# Reading a Helical Interface Around Trp81: Mutations on a Two-Helix Minibinder

Trp81 is the most distinctive residue of this site: a broad aromatic side chain on the target, close to Leu84 and Leu88, which gives a binder something large and greasy to pack on. The target is a coiled coil domain-containing protein from Desulfobulbaceae, and the sequence shown may be one domain of it. Around Trp81, its helices offer more hydrophobic residues (Leu34, Val45, Leu92, Phe95) and many charged ones, among them Lys56, Lys60, Lys63 and the acidic Glu49 and Glu78.

Target sequence: MNEKVAFHEKINSEFELVQIRFAEFKAQAKRLKLENQINQHAKRVEDLEQKVNATKTKLKEFKEADDDSWELLKDGVENTWTDLQATLQDTLETFKE

The binder was a 63-residue minibinder whose two helices both touched the target. Helix 1 ran past target residues from Leu34 to Lys63, and helix 2 covered Trp81, Leu88 and Phe95.

Starting design: MSEESEEERERRKAAKRRLLRRALRILRNLRNDIIEEIGDEEAVERVEEFIALVEEAFAELFS

A model of the two together, with the target as the first chain:
Amino acid sequence: MNEKVAFHEKINSEFELVQIRFAEFKAQAKRLKLENQINQHAKRVEDLEQKVNATKTKLKEFKEADDDSWELLKDGVENTWTDLQATLQDTLETFKE
Amino acid sequence: MSEESEEERERRKAAKRRLLRRALRILRNLRNDIIEEIGDEEAVERVEEFIALVEEAFAELFS
Repeated sequence: MNEKVAFHEKINSEFELVQIRFAEFKAQAKRLKLENQINQHAKRVEDLEQKVNATKTKLKEFKEADDDSWELLKDGVENTWTDLQATLQDTLETFKE
Repeated sequence: MSEESEEERERRKAAKRRLLRRALRILRNLRNDIIEEIGDEEAVERVEEFIALVEEAFAELFS
């Protein structure tokens, strides 16, 4: 008689524990998804910062170039601006989603 | 079916806002560095165009 009641209580407790564990799993999965989305945006800003640093370096090289090397560096500077603009556009487009 | 609570949505929006402000700061620092270290007025104008693009995106997303 008491064994039937004890068995029923054990099964109810185990069922409740499973429901709690499942809810905890779902909550953690949602947090990881949100963190991944934020991390992707942050990586794009880091890429932008790297392109900005490369642009500054190229502009300093251009300023310090003598007349003999000036023409070679001009194309490099324009390529750097084009790459920075493309990186910025990609970054801004992902933030609008 | 919404898979995102209002609190999660606001947290993501706040995170995006902080990241866009960081991008804006990065570009403003580049502009200032060009003014102080390089002195190339055409380069300054180019960076100011990029700053305007970020400011427009900020206004569209958070106004």

Every structure and every verdict on binding here was computed by structure prediction; none was measured. Each variant was compared with the baseline, the best design so far.

## Glutamate 3 to isoleucine, alanine 15 to proline, glutamate 37 to arginine

Annotation: glutamate 3 to isoleucine, alanine 15 to proline and glutamate 37 to arginine, probably a much worse binder. The baseline stayed. All three positions lie in helix 1. Binder Glu37 had formed salt bridges with target Lys56 and Lys60, and Ala15 had packed on target Ile38. The variant's pose was too uncertain to read new contacts. A likely factor is charge: arginine at 37 would face lysines.

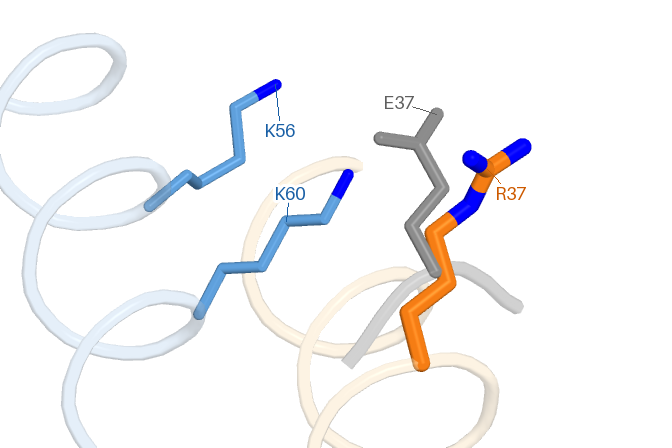
Glutamate 37 to arginine near target Lys56 and Lys60, with the old side chain in gray, the new one in orange and the target's residues in blue. Only one of the repeated predictions is pictured each time, with dashes for its possible hydrogen bonds; the description keeps to bonds found in a majority of the models.

## Glutamate 3 to serine, isoleucine 26 to leucine

Against the baseline, glutamate 3 to serine with isoleucine 26 to leucine, both in helix 1, likely tied on binding, and the baseline was kept. Binder Glu3 had made only faint contact with target Lys30, and Ser3 made none that lasted. Ile26 had packed on target Glu49 and Val52; Leu26 kept only Glu49. Elsewhere, binder Arg12 gained a hydrogen bond to target Gln37. Leucine and isoleucine are similar in size and greasiness, which may be why little changed.

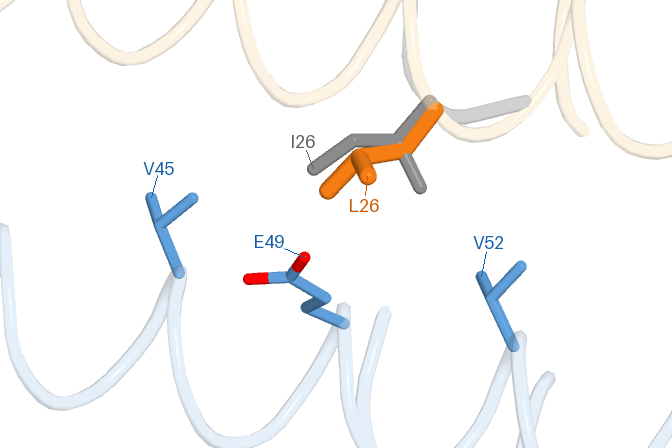
Isoleucine 26 to leucine, with target Val45, Glu49 and Val52.

## Alanine 15 to proline, leucine 19 to arginine, glutamate 60 to arginine

Binding with alanine 15 to proline, leucine 19 to arginine and glutamate 60 to arginine was predicted to worsen greatly, so the baseline stood. In helix 1, binder Leu19 had packed on target His41, Ala42, Val45 and Phe95. In helix 2, Glu60 had paired with target Lys96. The new pose was again too uncertain to interpret. Arginine at 60 would probably repel that lysine, though the mutations' effects cannot be separated.

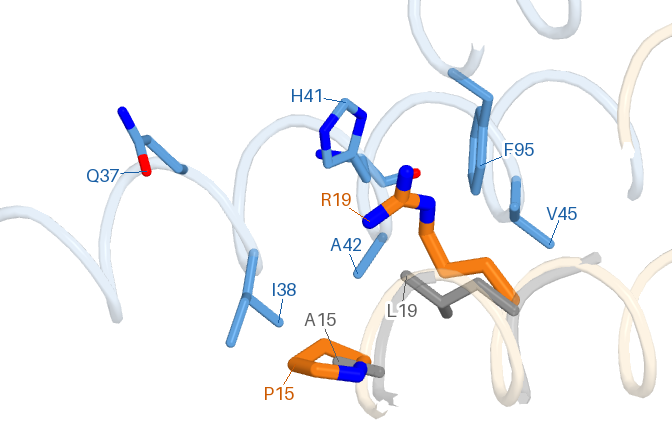
Leucine 19 to arginine and alanine 15 to proline, the variant laid onto the earlier design's pose, with target Gln37, Ile38, His41, Ala42, Val45 and Phe95.

## Leucine 19 to asparagine, alanine 23 to tryptophan

Annotation: leucine 19 to asparagine and alanine 23 to tryptophan, probably a worse binder. Neither helix 1 mutation was carried forward. Binder Ala23 had only grazed target Val45 and Leu48, while Leu19 had its four packing partners. No trustworthy pose emerged, so the new contacts are unknown. Tryptophan is far larger than alanine, and its bulk may have been hard to fit.

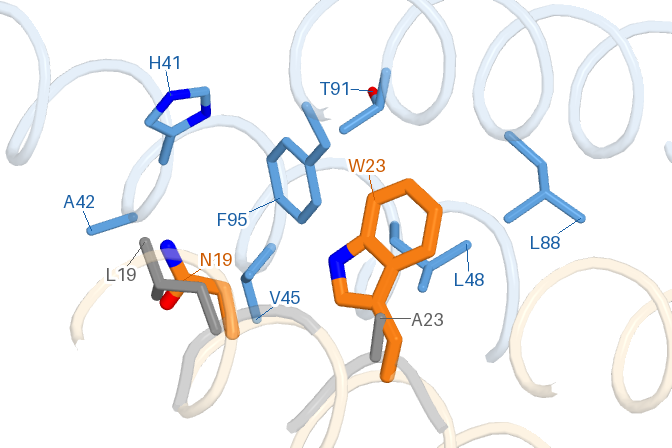
Leucine 19 to asparagine and alanine 23 to tryptophan, with target His41, Ala42, Val45, Leu48, Leu88, Thr91 and Phe95.

## Glutamate 8 to leucine, leucine 19 to tyrosine, alanine 43 to serine

Against the baseline, glutamate 8 to leucine, leucine 19 to tyrosine and alanine 43 to serine likely won on binding, and this variant became the new baseline. In helix 1, Glu8 had only brushed target Lys30 and Leu34, whereas Leu8 packed on both. Tyr19 kept all four of Leu19's partners. In helix 2, Ser43 held target Trp81 but lost Leu59. Binder Arg12 gained contacts with target Gln37 and Glu97, while Leu30, Ile38 and Leu53 each lost one. The firmer greasy contact at position 8 may have helped, but the three mutations came together.

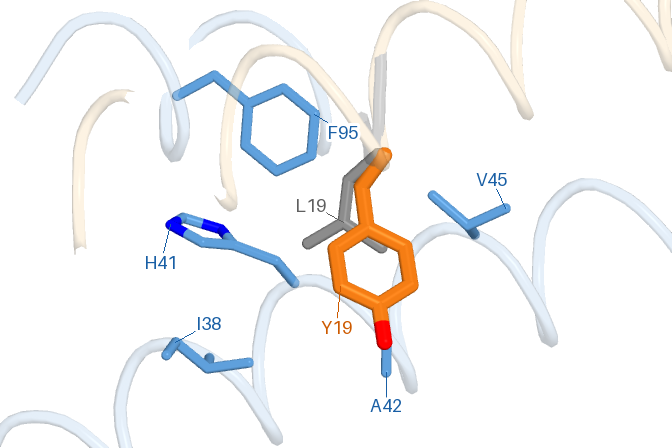
Leucine 19 to tyrosine, with target Ile38, His41, Ala42, Val45 and Phe95.

## Tyrosine 19 to asparagine, phenylalanine 50 to methionine

Binding with tyrosine 19 to asparagine and phenylalanine 50 to methionine was predicted to improve, and both mutations were carried forward. In helix 1, Asn19 still packed on target His41, Val45 and Phe95 but gave up Ala42. In helix 2, Met50 kept every partner of Phe50: target Trp81, Leu84, Gln85 and Leu88. Binder Lys16 lost its packing on target Phe95. Nothing in these contacts explains the gain.

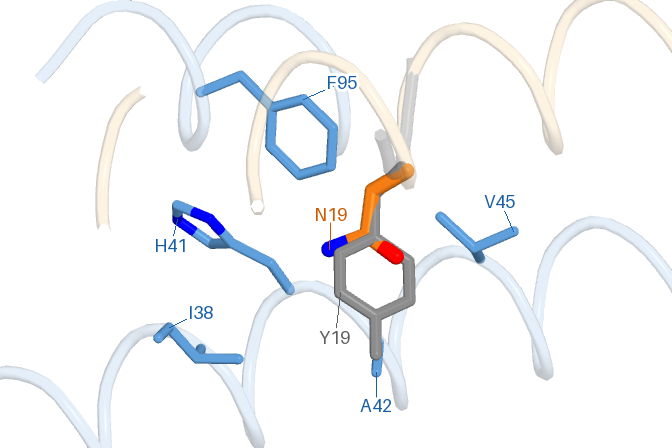
Tyrosine 19 to asparagine, with target Ile38, His41, Ala42, Val45 and Phe95.

## Leucine 8 to isoleucine, leucine 20 to phenylalanine

Annotation: leucine 8 to isoleucine and leucine 20 to phenylalanine, probably a worse binder. The baseline remained. Both residues sit in helix 1. Leu8 had packed on target Lys30, Arg31 and Leu34; Ile8 kept only Leu34. Phe20 held target Phe95 and added Leu92, and binder Leu61 also reached Phe95. The packing lost at position 8 may have outweighed those gains.

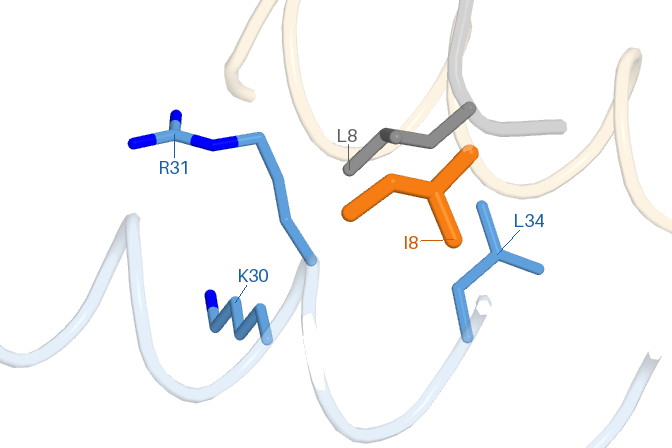
Leucine 8 to isoleucine, with target Lys30, Arg31 and Leu34.

## Arginine 11 to glutamate, alanine 23 to leucine, methionine 50 to tryptophan

Against the baseline, arginine 11 to glutamate, alanine 23 to leucine and methionine 50 to tryptophan likely lost on binding by a wide margin, and none was kept. In helix 1, Glu11 still packed on target Leu34 and formed a salt bridge with Arg31, but binder Glu4 lost its own bridge to that arginine. Leu23 packed on target Leu48 and Leu88. In helix 2, Trp50 touched the same four residues as Met50. Binder Leu27 and Val54 both came away from Leu88, perhaps because the larger side chains disturbed their neighbors.

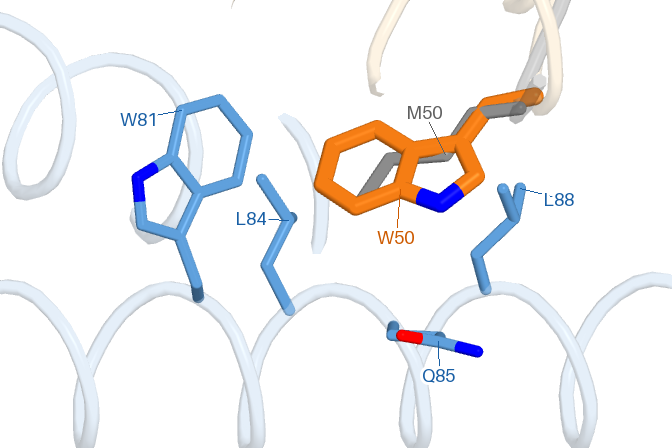
Methionine 50 to tryptophan, with target Trp81, Leu84, Gln85 and Leu88.

## Isoleucine 26 to phenylalanine, glutamate 37 to aspartate

Binding with isoleucine 26 to phenylalanine and glutamate 37 to aspartate was predicted to hold, and the baseline was retained. In helix 1, Phe26 exchanged target Val52 for Val45 and kept Glu49. Asp37 lost the salt bridge to target Lys60, plausibly because its side chain is shorter, but its backbone still hydrogen-bonded to Lys63. Binder Arg22 lost its salt bridge with Glu49, while Lys16 and Leu30 gained packing on Phe95 and Lys56.

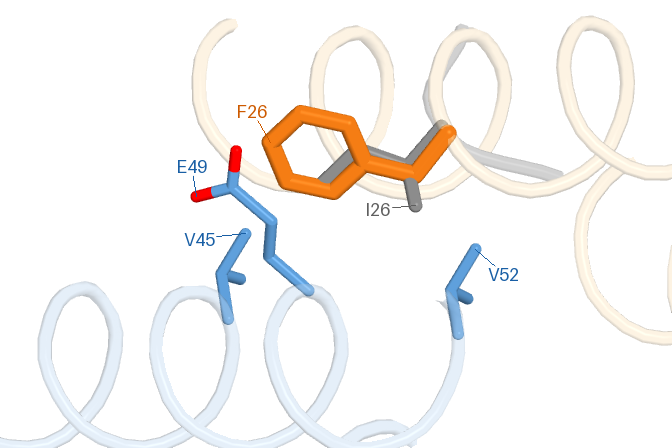
Isoleucine 26 to phenylalanine, with target Val45, Glu49 and Val52.

## Alanine 15 to isoleucine, isoleucine 26 to serine

Annotation: alanine 15 to isoleucine and isoleucine 26 to serine, probably a worse binder. The baseline was unchanged. In helix 1, Ile15 packed on target Ile38 just as Ala15 had, but Ser26 hardly met target Glu49 and Val52. Arg11 and Asn19 of the binder each lost a contact, although Lys16, Leu30 and Leu61 each gained one. Serine is small and polar, so it probably offered Val52 too little.

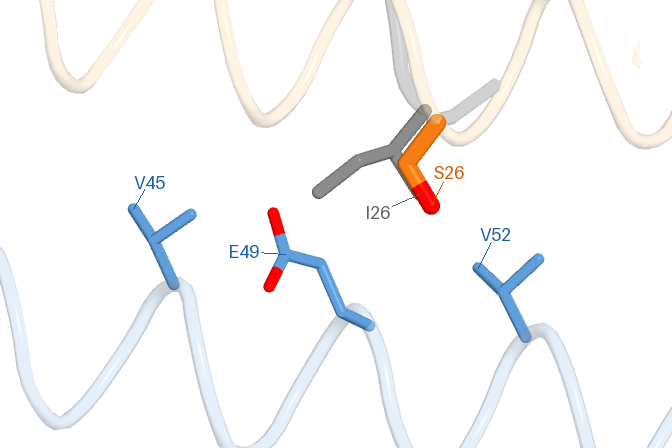
Isoleucine 26 to serine, with target Val45, Glu49 and Val52.

## Serine 5 to arginine, leucine 8 to phenylalanine, glutamate 60 to leucine

Against the baseline, serine 5 to arginine, leucine 8 to phenylalanine and glutamate 60 to leucine likely lost on binding by a large margin, and the baseline stayed. In helix 1, Phe8 kept target Lys30, Arg31 and Leu34, while Arg5 gave up a faint contact with Lys30. In helix 2, Leu60 lost its weak touch on target Lys96, though binder Leu61 gained Phe95. Arginine near a lysine may be repelled, but the contacts do not account for so large a drop.

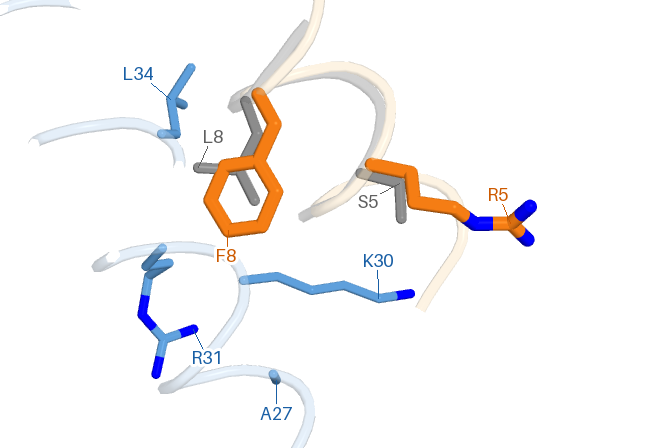
Leucine 8 to phenylalanine and serine 5 to arginine, with target Ala27, Lys30, Arg31 and Leu34.

## Alanine 23 to phenylalanine, alanine 57 to leucine

Binding with alanine 23 to phenylalanine and alanine 57 to leucine was predicted to worsen, and neither mutation was kept. In helix 1, Phe23 packed on target Val45, Leu48, Leu88, Thr91 and Leu92, where Ala23 had barely made contact. In helix 2, Leu57 packed on target Leu92 and Lys96. Binder Lys16 gained Phe95, while Leu27 lost Leu88. More contact did not mean a better prediction; the added bulk may have cost more than it gave.

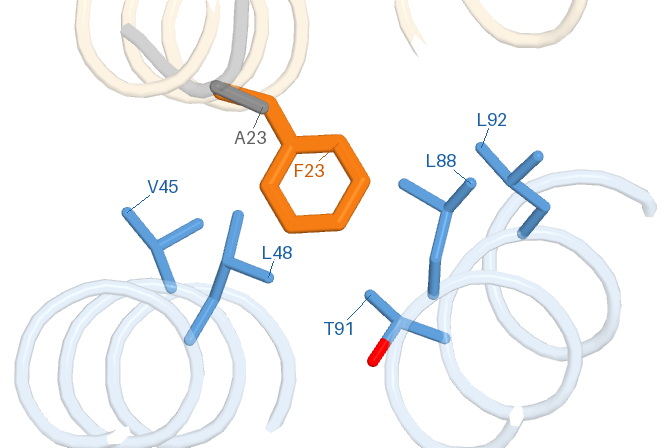
Alanine 23 to phenylalanine, with target Val45, Leu48, Leu88, Thr91 and Leu92.

## Glutamate 37 to proline, valine 54 to threonine, leucine 61 to proline

Annotation: glutamate 37 to proline, valine 54 to threonine and leucine 61 to proline, probably a much worse binder. The baseline held its place. In helix 1, Pro37 lost both the salt bridge to target Lys60 and the backbone hydrogen bond to Lys63, and binder Asp33 lost its salt bridge with Lys56. In helix 2, Thr54 only skimmed target Leu88 and Leu92, and Pro61 made no lasting contact. Leu30, Ile34 and Ile35 gained some packing. Proline tends to disrupt helices, a likely contributor.

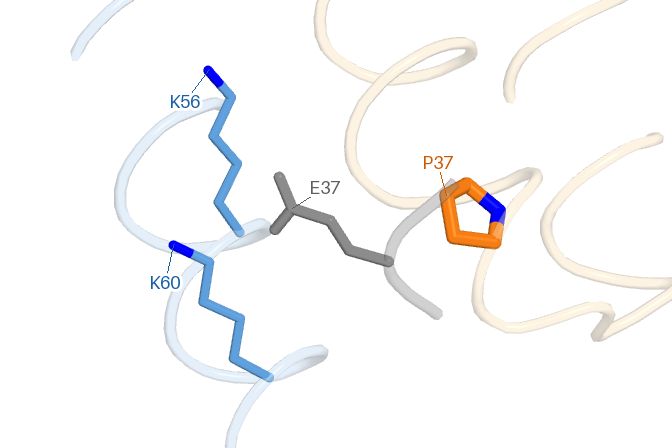
Glutamate 37 to proline, with target Lys56 and Lys60.

## Arginine 11 to serine, leucine 20 to glycine

Against the baseline, arginine 11 to serine and leucine 20 to glycine likely lost on binding, and the baseline was kept. Both positions are in helix 1. Arg11 had packed on target Leu34 and Leu20 on Phe95; their replacements scarcely reached either. Binder Leu27 and Val54 also lost Leu88. The smaller side chains probably left too little to pack with.

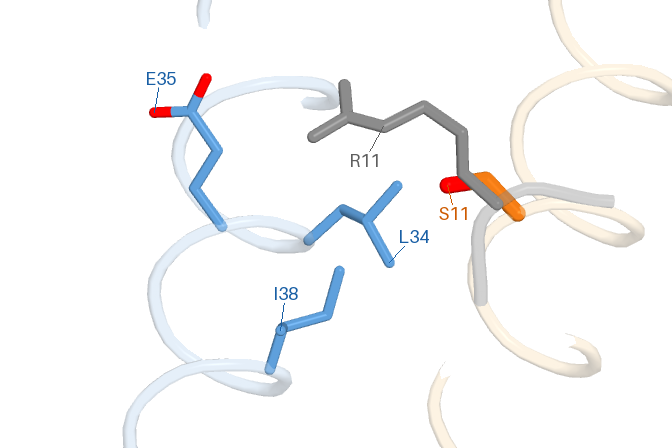
Arginine 11 to serine, with target Leu34, Glu35 and Ile38.

## Asparagine 19 to isoleucine, valine 54 to alanine

Binding with asparagine 19 to isoleucine and valine 54 to alanine was predicted to worsen greatly, and the baseline stayed in place. In helix 1, Ile19 kept target His41, Val45 and Phe95 and added Ala42. In helix 2, Ala54 lost target Leu88 and only lightly met Leu92. Binder Arg11 also lost Leu34. The smaller side chain at 54 may have mattered, but the pair was not separated.

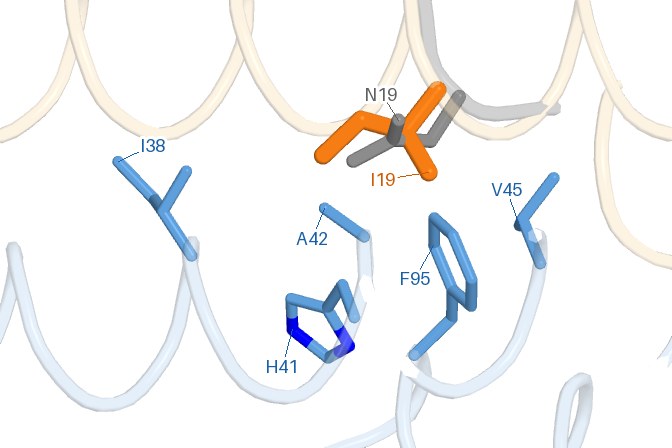
Asparagine 19 to isoleucine, with target Ile38, His41, Ala42, Val45 and Phe95.

## Leucine 20 to tyrosine, alanine 23 to isoleucine

Annotation: leucine 20 to tyrosine and alanine 23 to isoleucine, probably a better binder. Both helix 1 mutations entered the new baseline. Tyr20 kept target Phe95 and added Leu92. Ile23 packed on target Val45, Leu48 and Phe95, where Ala23 had offered little. Binder Leu53 gained Leu92, while Lys16 and Asn19 lost His41 and Leu27 lost Leu88. The added hydrophobic packing is a plausible reason, shared between the two mutations.

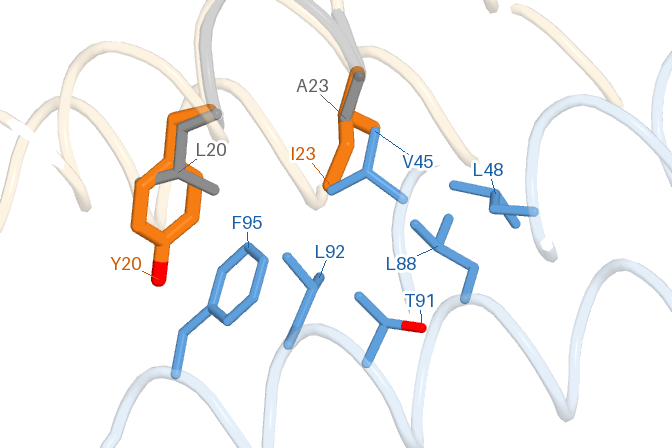
Alanine 23 to isoleucine and leucine 20 to tyrosine, with target Val45, Leu48, Leu88, Thr91, Leu92 and Phe95.

## Arginine 11 to isoleucine, leucine 53 to glutamate

Against the baseline, arginine 11 to isoleucine and leucine 53 to glutamate likely tied on binding, so the baseline did not change. In helix 1, Ile11 still packed on target Leu34; in helix 2, Glu53 still packed on Leu92. Binder Glu4 lost its salt bridge with target Arg31. The two preserved packing contacts are consistent with a tie.

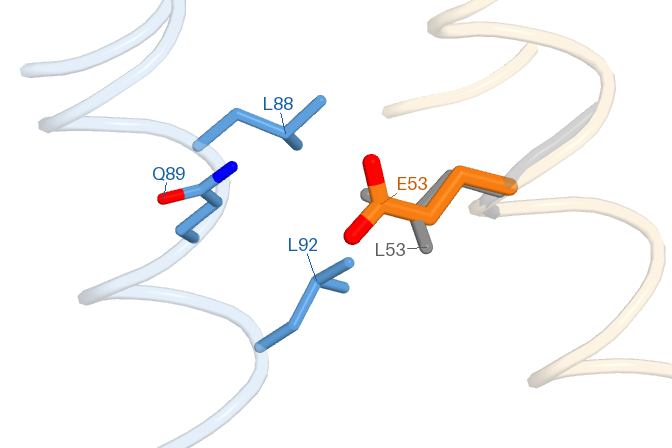
Leucine 53 to glutamate, with target Leu88, Gln89 and Leu92.

## Glutamate 4 to aspartate, isoleucine 38 to valine

Binding with glutamate 4 to aspartate and isoleucine 38 to valine was predicted to hold, and the baseline was retained. In helix 1, Glu4 had packed on target Ala27 and bridged to Arg31, while Asp4 met Arg31 only weakly. Val38 kept target Leu59, added Lys63 and made a backbone hydrogen bond to that lysine, just as Glu37 lost its own. That exchange may have helped keep the balance.

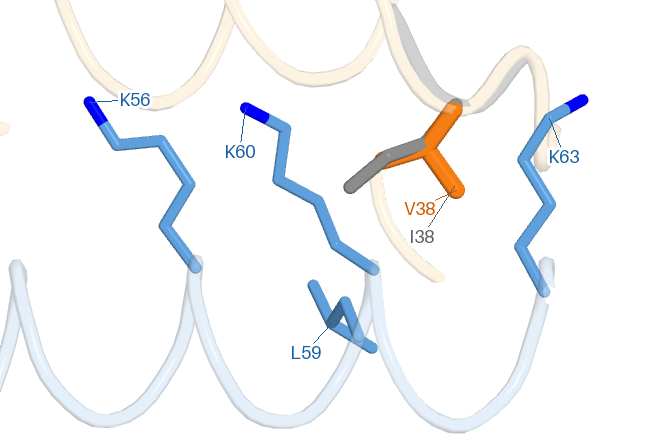
Isoleucine 38 to valine, with target Lys56, Leu59, Lys60 and Lys63.

## Lysine 16 to leucine, leucine 61 to valine

Annotation: lysine 16 to leucine and leucine 61 to valine, probably a neutral change. The baseline was left as it was. In helix 1, Lys16's side chain had hydrogen-bonded to the backbone of target Phe95; Leu16 packed on Phe95 instead. In helix 2, neither Leu61 nor Val61 made lasting contact. Binder Ala57 gained packing on Leu92, and Glu60 a salt bridge with Lys96. One kind of contact with Phe95 may have stood in for the other.

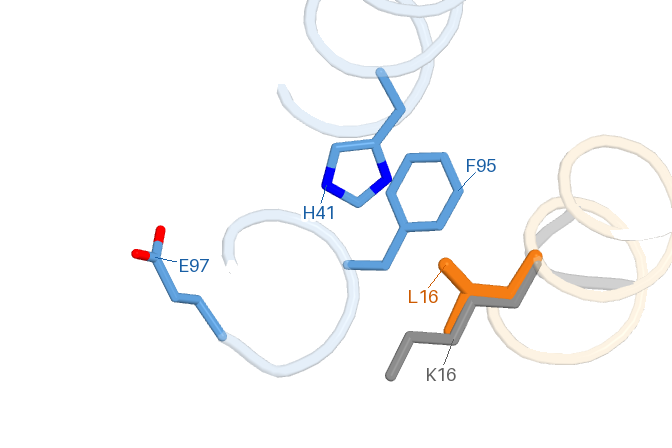
Lysine 16 to leucine, with target His41, Phe95 and Glu97.

## The best design

The best design was the baseline set by tyrosine 20 and isoleucine 23. It also carried leucine 8, asparagine 19, serine 43 and methionine 50, and was predicted to bind far better than the starting design.

Final design: MSEESEELRERRKAAKRRNYRRILRILRNLRNDIIEEIGDEESVERVEEMIALVEEAFAELFS

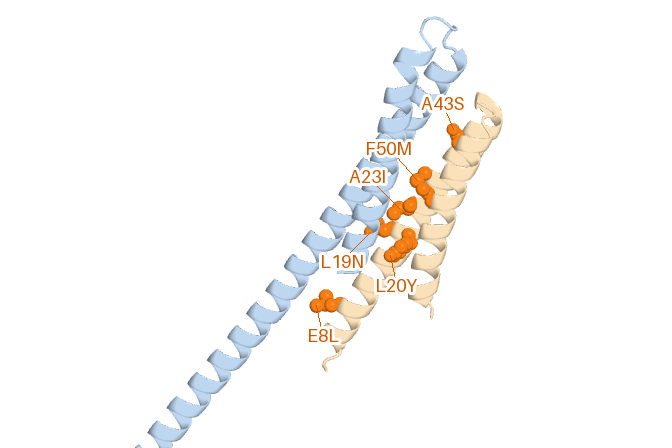
The whole final complex, with the target in pale blue, the binder in pale orange and the side chains that differ from the start as orange spheres.

## What this target wants from a binder

The predictions favored a helix 1 that packs hydrophobic side chains along the target. Leucine suited position 8, beside target Lys30, Arg31 and Leu34; isoleucine and phenylalanine there both came in poorer variants. Position 23 favored isoleucine near Val45, Leu48 and Phe95, while leucine, phenylalanine and tryptophan all appeared in losing sets. Position 20 favored tyrosine against Leu92 and Phe95, and position 26 a hydrophobic residue rather than serine. Each of these mutations had company, so the lessons are tentative.

Near target Lys56 and Lys60, the predictions favored an acidic residue at position 37: aspartate came with a tie, arginine and proline with large losses. In helix 2, methionine at 50 served Trp81 and Leu88, and valine at 54 looked preferable to threonine or alanine. Position 19 gave no simple rule, since asparagine appeared in both a losing and a winning pair.

What the predictions favor avoiding is clearer: proline within the helices, positive charge facing the target's lysines, and bulk added merely to collect contacts.